# Reshaping a minibinder for a bacterial S9 peptidase domain

The starting design is a 71-residue minibinder that lays its first strand alongside a strand of its target, a bacterial peptidase S9 prolyl oligopeptidase catalytic domain-containing protein. The structures here, and every verdict on whether binding rises, falls or holds, come from computation rather than measurement.

Target: MRWFVRYDPRPVLAKVKCPVLAVGGSKDLQVAPDSNLAGIKLALHGNPDVTVIKLPGLNHLLQTADTGQVVEYSRIEETVAPIALQTLGDWIVNHTQYR

Starting binder: MRLILGYDPKNGRLDIAEARSDRLKRLGSFEASDRSAVDLLVEILSEVMPDASPEEIRDMIEGALEEMESQ

Binder L3, L5 and Y7 make backbone hydrogen bonds with target V23, L21 and P19. The binder's first helix rests on target L88, I92 and T96, and its second reaches target P82 and Q86.

Mutations always refer to the binder. Each mutant is built from, and compared with, the incumbent, the best design so far.

## D22→E

Loop residue D22 shares a backbone hydrogen bond with target Y7. What does a longer acid do here?

Result: Predicted binding is essentially unchanged, and the incumbent stays. E22 only grazes target Y7, D8 and P9, so the lost bond probably contributes little.

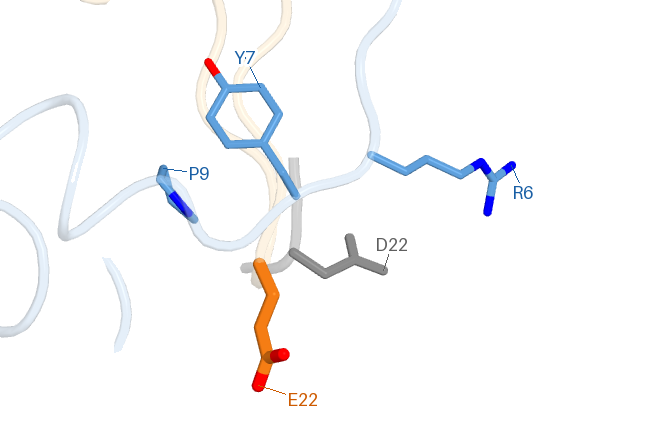
D22→E near target R6, Y7 and P9, with the old side chain gray, the new one orange and target residues blue. The close-ups each come from a single predicted structure, whose polar contacts are dashed; some don't hold up in repeat predictions, and the text doesn't count them.

## L3→K

L3 pairs with the backbone of target V23 and packs against target L88. How does lysine fare in its place?

Result: Predicted affinity is far lower, and the model finds no reliable pose. The likely cause is the cost of burying a charge against a nonpolar surface.

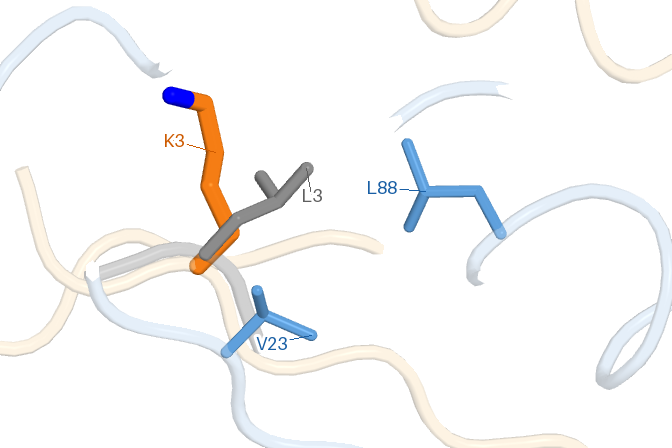
L3→K with target V23 and L88.

## E18→R, K25→M, M68→E

On the binder's strands, E18 brushes target H60, while K25 touches target F4 and the like-charged target R2. M68, in the second helix, rests on target P82 and Q86. What follows from rearranging these charges?

Result: The mutant is less likely to bind, by the model. R18 remains peripheral and M25 keeps only target F4. E68 loses target P82 and sits near target D90, so a new repulsion may offset the one removed.

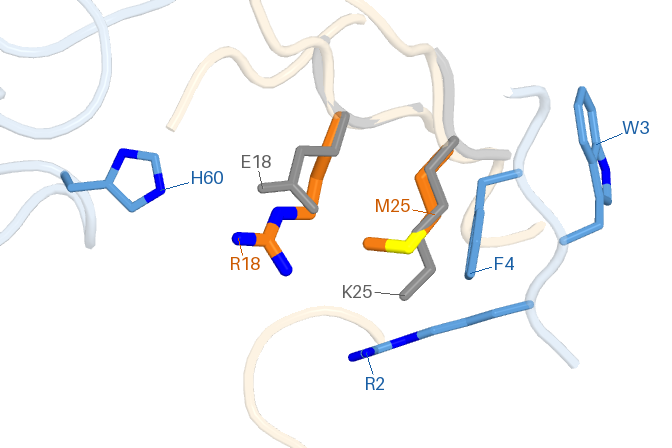
K25→M and E18→R with target R2, W3, F4 and H60.

## G12→Y, L41→W

G12, in the second strand, has no lasting target contact, while L41 in the first helix meets target L88, G89 and I92. What do two aromatic rings bring?

Result: Predicted binding is much weaker, with no dependable pose. Tryptophan may crowd the helix contact, though replacing the glycine could also disturb the fold.

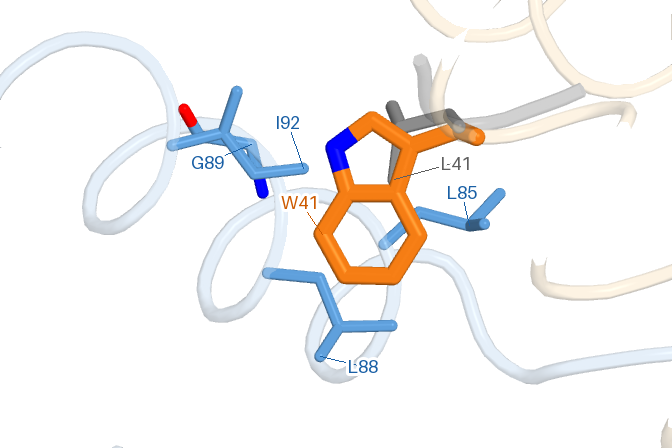
L41→W, overlaid on the incumbent's pose, with target L85, L88, G89 and I92.

## R2→E, A52→M

R2 forms a salt bridge with target D28, hydrogen-bonds to target V31 and N36, and touches target G24, P33 and L37. Loop residue A52 has no steady partner. What happens with a reversed charge and a longer side chain?

Result: The pair is expected to enhance affinity, and this mutant becomes the incumbent. E2 loses the polar bonds but still packs on target V31, N36 and L37, while M52 reaches target T79. Either mutation could be responsible, but the salt bridge appears dispensable.

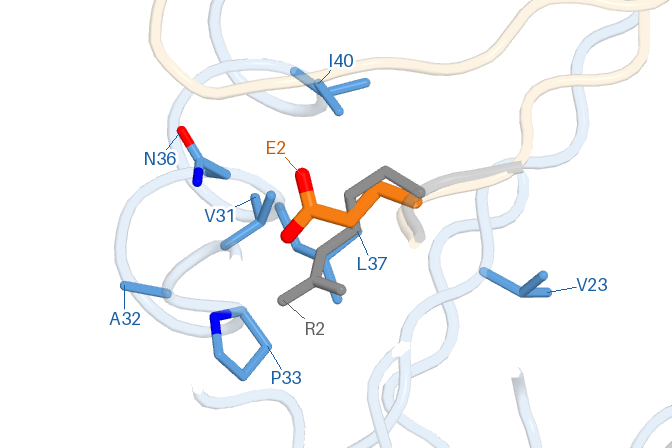
R2→E among target V31, P33, N36 and L37.

## L5→E

L5 pairs with target L21 and packs among target L21, L88 and W91. How does an acid sit there?

Result: By the model, binding is far less likely, and no clear pose emerges. A carboxylate would probably give up its surrounding water here with little in return.

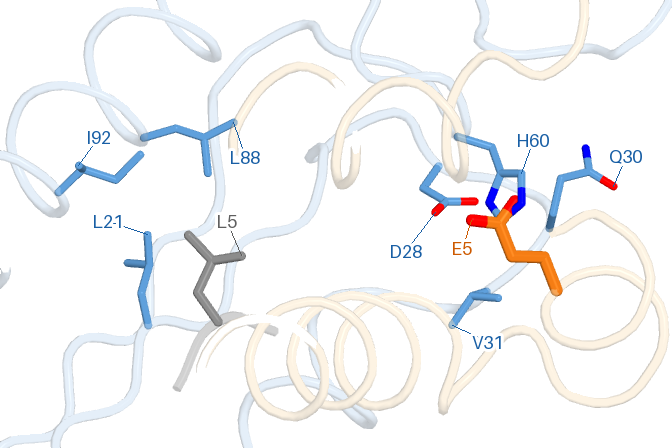
L5→E, overlaid on the incumbent's pose, with target residues including L21, L88 and I92.

## E2→I

E2 lies against target V31, N36 and L37. What does a branched hydrocarbon do instead?

Result: Predicted affinity is higher, and I2 is carried forward. It touches the same residues, and binder D22 gains a salt bridge with target R6. This single mutation suggests that the largely nonpolar patch suits isoleucine better than a charge.

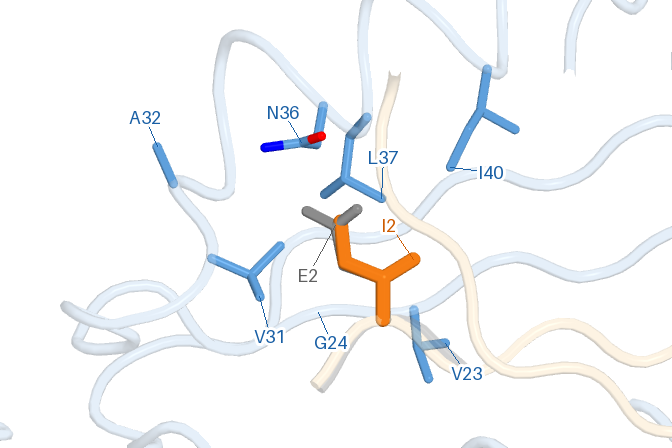
E2→I among target V31, N36 and L37.

## D8→E, S21→M, A64→W

D8 ends the first strand, S21 sits in a loop and A64 in the second helix; they just skim target C18, N36 and L85, respectively. What comes of enlarging all three?

Result: These mutations are expected to reduce affinity. Yet E8 packs on target C18, M21 engages target N36, and W64 covers target P82, L85 and Q86. Binder D22 loses its salt bridge, but the contacts offer no clear explanation.

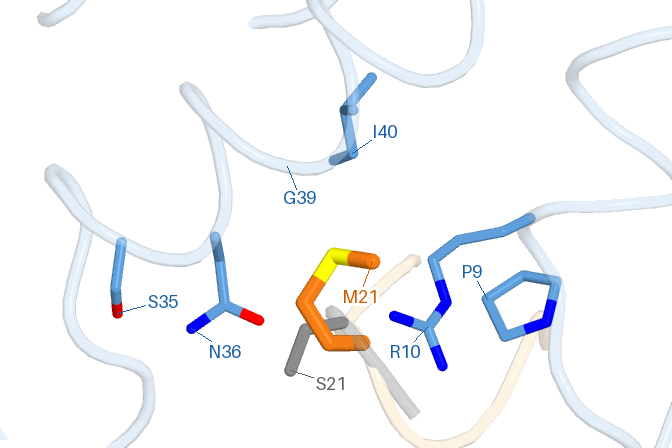
S21→M near target S35, N36 and I40.

## I2→V, L5→F, P9→N, R23→K

I2 touches target V31, N36 and L37, and L5 touches target L21, L88 and W91. Loop residue P9 grazes target P19, and R23 in the third strand grazes target R6 and Y7. How do these swaps combine?

Result: Predicted binding is weaker. V2 no longer reaches target N36, F5 keeps leucine's partners, and N9 and K23 stay marginal. Binder L3 and L41 lose target L88 and G89, respectively, which suggests looser packing.

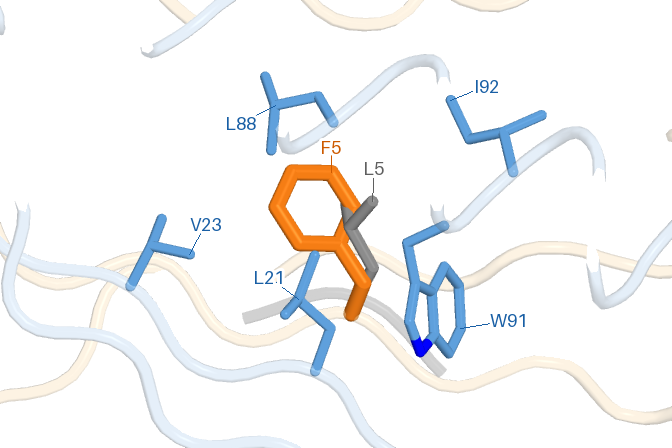
L5→F among target L21, L88 and W91.

## L5→F, Y7→Q

Both residues pair with the target's backbone. L5 packs on target L21, L88 and W91, and Y7 on target W91, H95 and T96. What if the aromatic ring moves along the strand?

Result: The mutant is much less likely to bind, by the model, and its placement is uncertain. Since F5 allowed a pose in the previous mutant, suspicion falls on the loss of tyrosine's broad face, though Y7→Q is not tested alone.

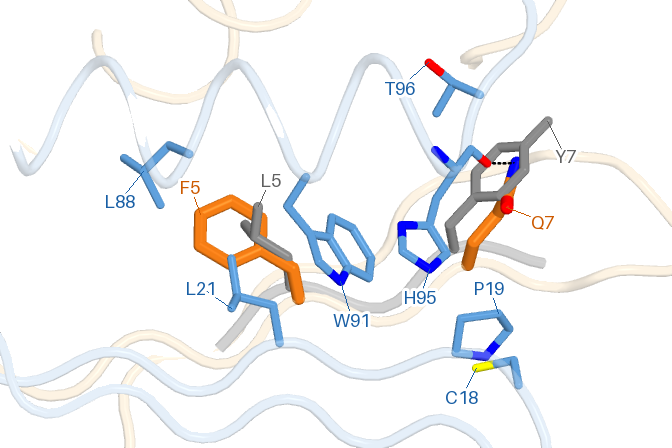
L5→F and Y7→Q with target L21, L88, W91, H95 and T96.

## I2→V, L14→H, A37→P, A64→P

I2 packs on target V31, N36 and L37, and L14 in the second strand brushes target W91. In the helices, A37 skims target I92, V93 and Q97, and A64 skims target L85. What is the combined effect?

Result: Predicted affinity drops sharply, and no convincing pose remains. Proline lacks the backbone NH that helices rely on, so a disturbed fold is plausible, although the other mutations may contribute.

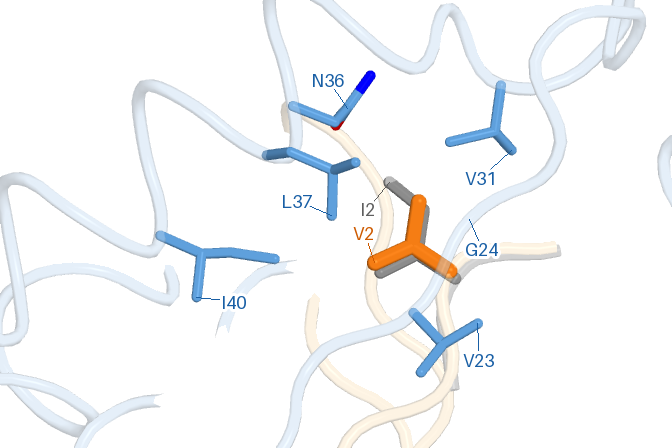
I2→V with target V31, N36 and L37.

## I61→V

I61, in the second helix, makes glancing contact with target L85. What does removing one carbon do?

Result: Predicted affinity is about the same, so the incumbent keeps I61. V61 still grazes target L85, and binder L45 and A64 now pack against it. The helices seem able to absorb this small change.

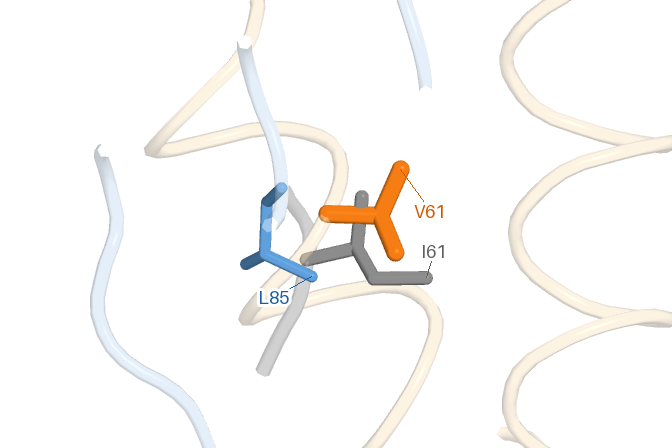
I61→V beside target L85.

## I2→Y, A37→M

I2 sits against target V31, N36 and L37, while A37 lightly touches target I92, V93 and Q97. How do larger side chains fare?

Result: Predicted binding is far weaker. Y2 nevertheless adds target G24 and P33 and hydrogen-bonds to the backbone of target V31 and A32, while M37 meets target G89 and V93. Binder M1 loses target L62, hinting at strain, but the contacts do not explain so large a fall.

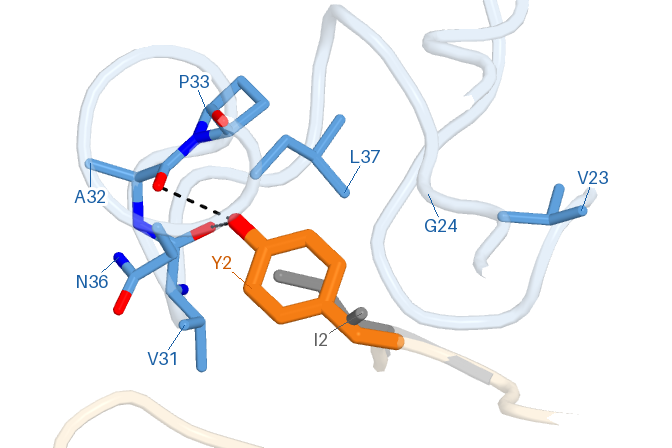
I2→Y with target G24, V31, A32, P33, N36 and L37.

## M1→T, I2→L

The terminal M1 hydrogen-bonds through its backbone to target D28 and H60 and packs on target L61 and L62. I2 meets target V31, N36 and L37. What do threonine and leucine offer?

Result: The pair is expected to reduce affinity. T1 keeps the hydrogen bonds but loses the packing, while L2 adds target G24. Methionine's reach may be missed, or leucine may suit the strand less well.

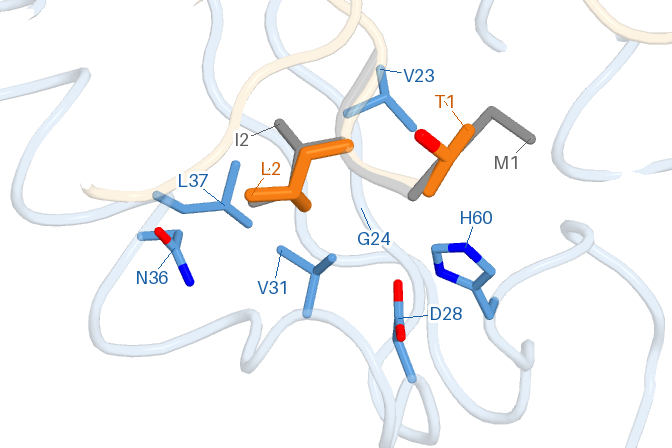
I2→L and M1→T with target D28, V31, N36, L37 and H60.

## G6→F, D22→G, L40→I

G6, in the first strand, skims target C18, P19, V20 and W91. D22 forms a salt bridge with target R6, and L40 in the first helix packs on target I92 and T96. What is the net effect of these replacements?

Result: This mutant is more likely to bind, by the model, and all three mutations enter the incumbent. F6 packs on target L13, V16 and V20, G22 gives up the salt bridge, and binder I40 keeps leucine's partners. Covering that hydrophobic patch is the likeliest benefit, though G6→F is not isolated.

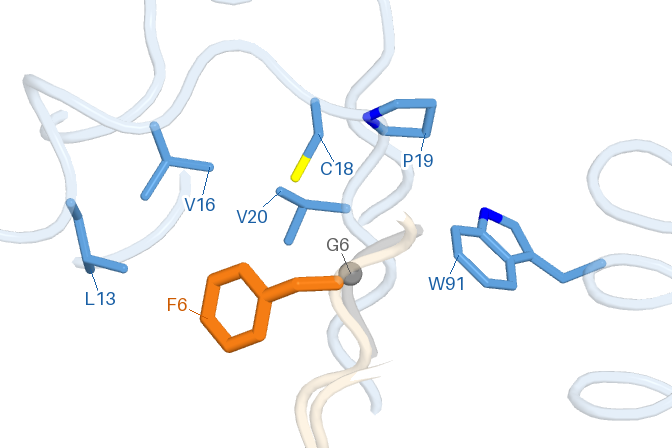
G6→F among target L13, V16 and V20.

## M1→V, I4→M, Y7→T, L41→H

M1 touches target L62, I4 touches target I40, and Y7 lies on target W91, H95 and T96. L41 packs on target L88 and I92. How does the interface respond to changes across strand and helix?

Result: Predicted affinity is much lower. V1 and M4 preserve their contacts, but T7 loses target T96, and H41 trades both its partners for target L85. Binder I40 and I44 lose packing too, suggesting that the first helix sits less snugly.

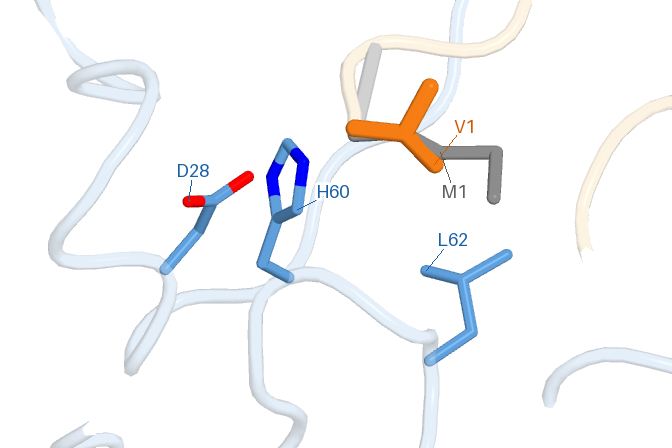
M1→V with target D28, H60 and L62.

## M1→F, Y7→L, A19→F, I40→N

M1 packs on target L62, and Y7 on target W91, H95 and T96. A19 in the second strand grazes target V31 and I40, while binder I40 rests on target I92 and T96. What does this set do?

Result: The mutations are expected to reduce affinity greatly, and the model settles on no trustworthy pose. Losing the tyrosine and putting polar asparagine against target I92 are plausible causes, as is crowding by the new rings.

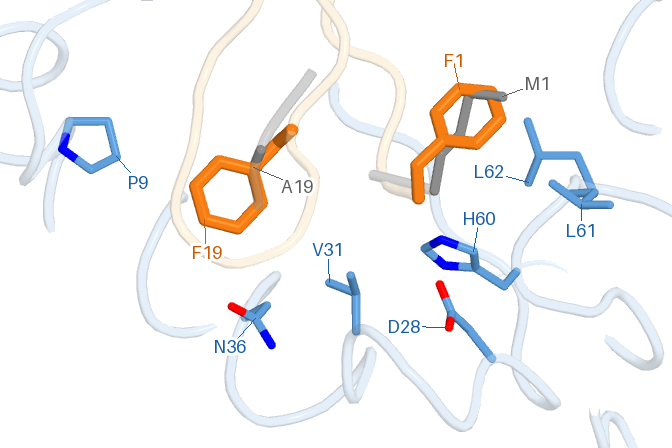
M1→F and A19→F with target V31, N36, H60 and L62.

## G12→R, A19→L, L45→M, D51→S

G12 and loop residue D51 have no steady target partners. A19 skims target V31 and I40, and L45 in the first helix skims target L85 and L88. What comes of changing these fringe positions?

Result: Predicted binding is stronger, and all four mutations are kept. L19 packs on target N36 and I40, and M45 on target L85, while R12 and S51 make no lasting contact. Binder L65 and M68 gain target Q86 and I83, respectively. Fuller packing is a reasonable explanation, but no single mutation can take the credit.

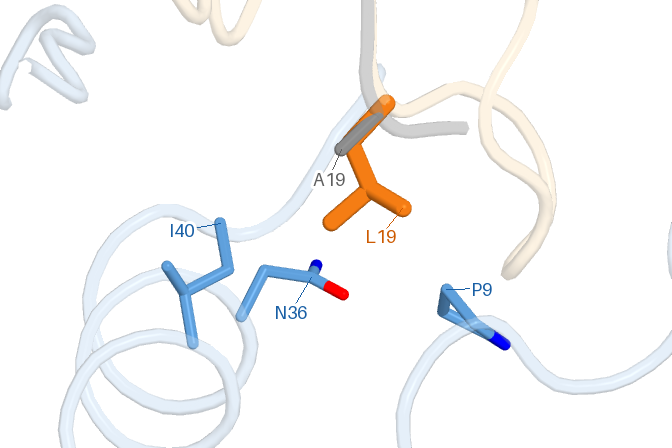
A19→L with target P9, N36 and I40.

## What this target wants

That last mutant is the overall best, with a confidently modelled interface and far stronger predicted binding than the start. It carries R2→I, G6→F, G12→R, A19→L, D22→G, L40→I, L45→M, A52→M and D51→S.

Final binder: MILILFYDPKNRRLDIAELRSGRLKRLGSFEASDRSAVDILVEIMSEVMPSMSPEEIRDMIEGALEEMESQ

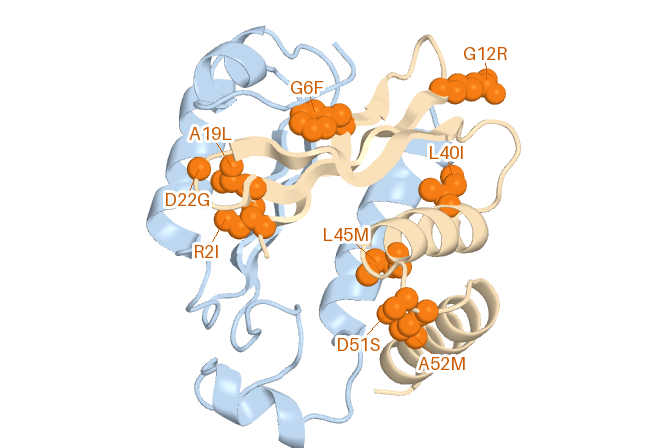
The whole final complex, with the target pale blue, the binder pale orange and side chains that differ from the start as orange spheres.

The predictions favor a hydrophobic first strand paired with the backbone of target P19, L21 and V23. The clearest evidence supports isoleucine over glutamate at binder position 2, and leucine over a charge at positions 3 and 5, beside target L88. Combined mutations also point to M1 reaching target L62, F6 covering target L13, V16 and V20, and Y7 lying on target W91, H95 and T96.

Around that strand, the model favors aliphatic side chains at binder positions 40, 41 and 44 against target I92, with L19 on target I40, M45 on target L85, M52 on target T79 and M68 on target P82.

The predictions argue against charges on the strand's buried face and, less directly, against replacing binder Y7, adding prolines to the helices, or placing polar or oversized groups in the first helix's contact. Extra contacts alone are a poor guide: some mutants gain them and fall in predicted affinity, while others shed a salt bridge and rise.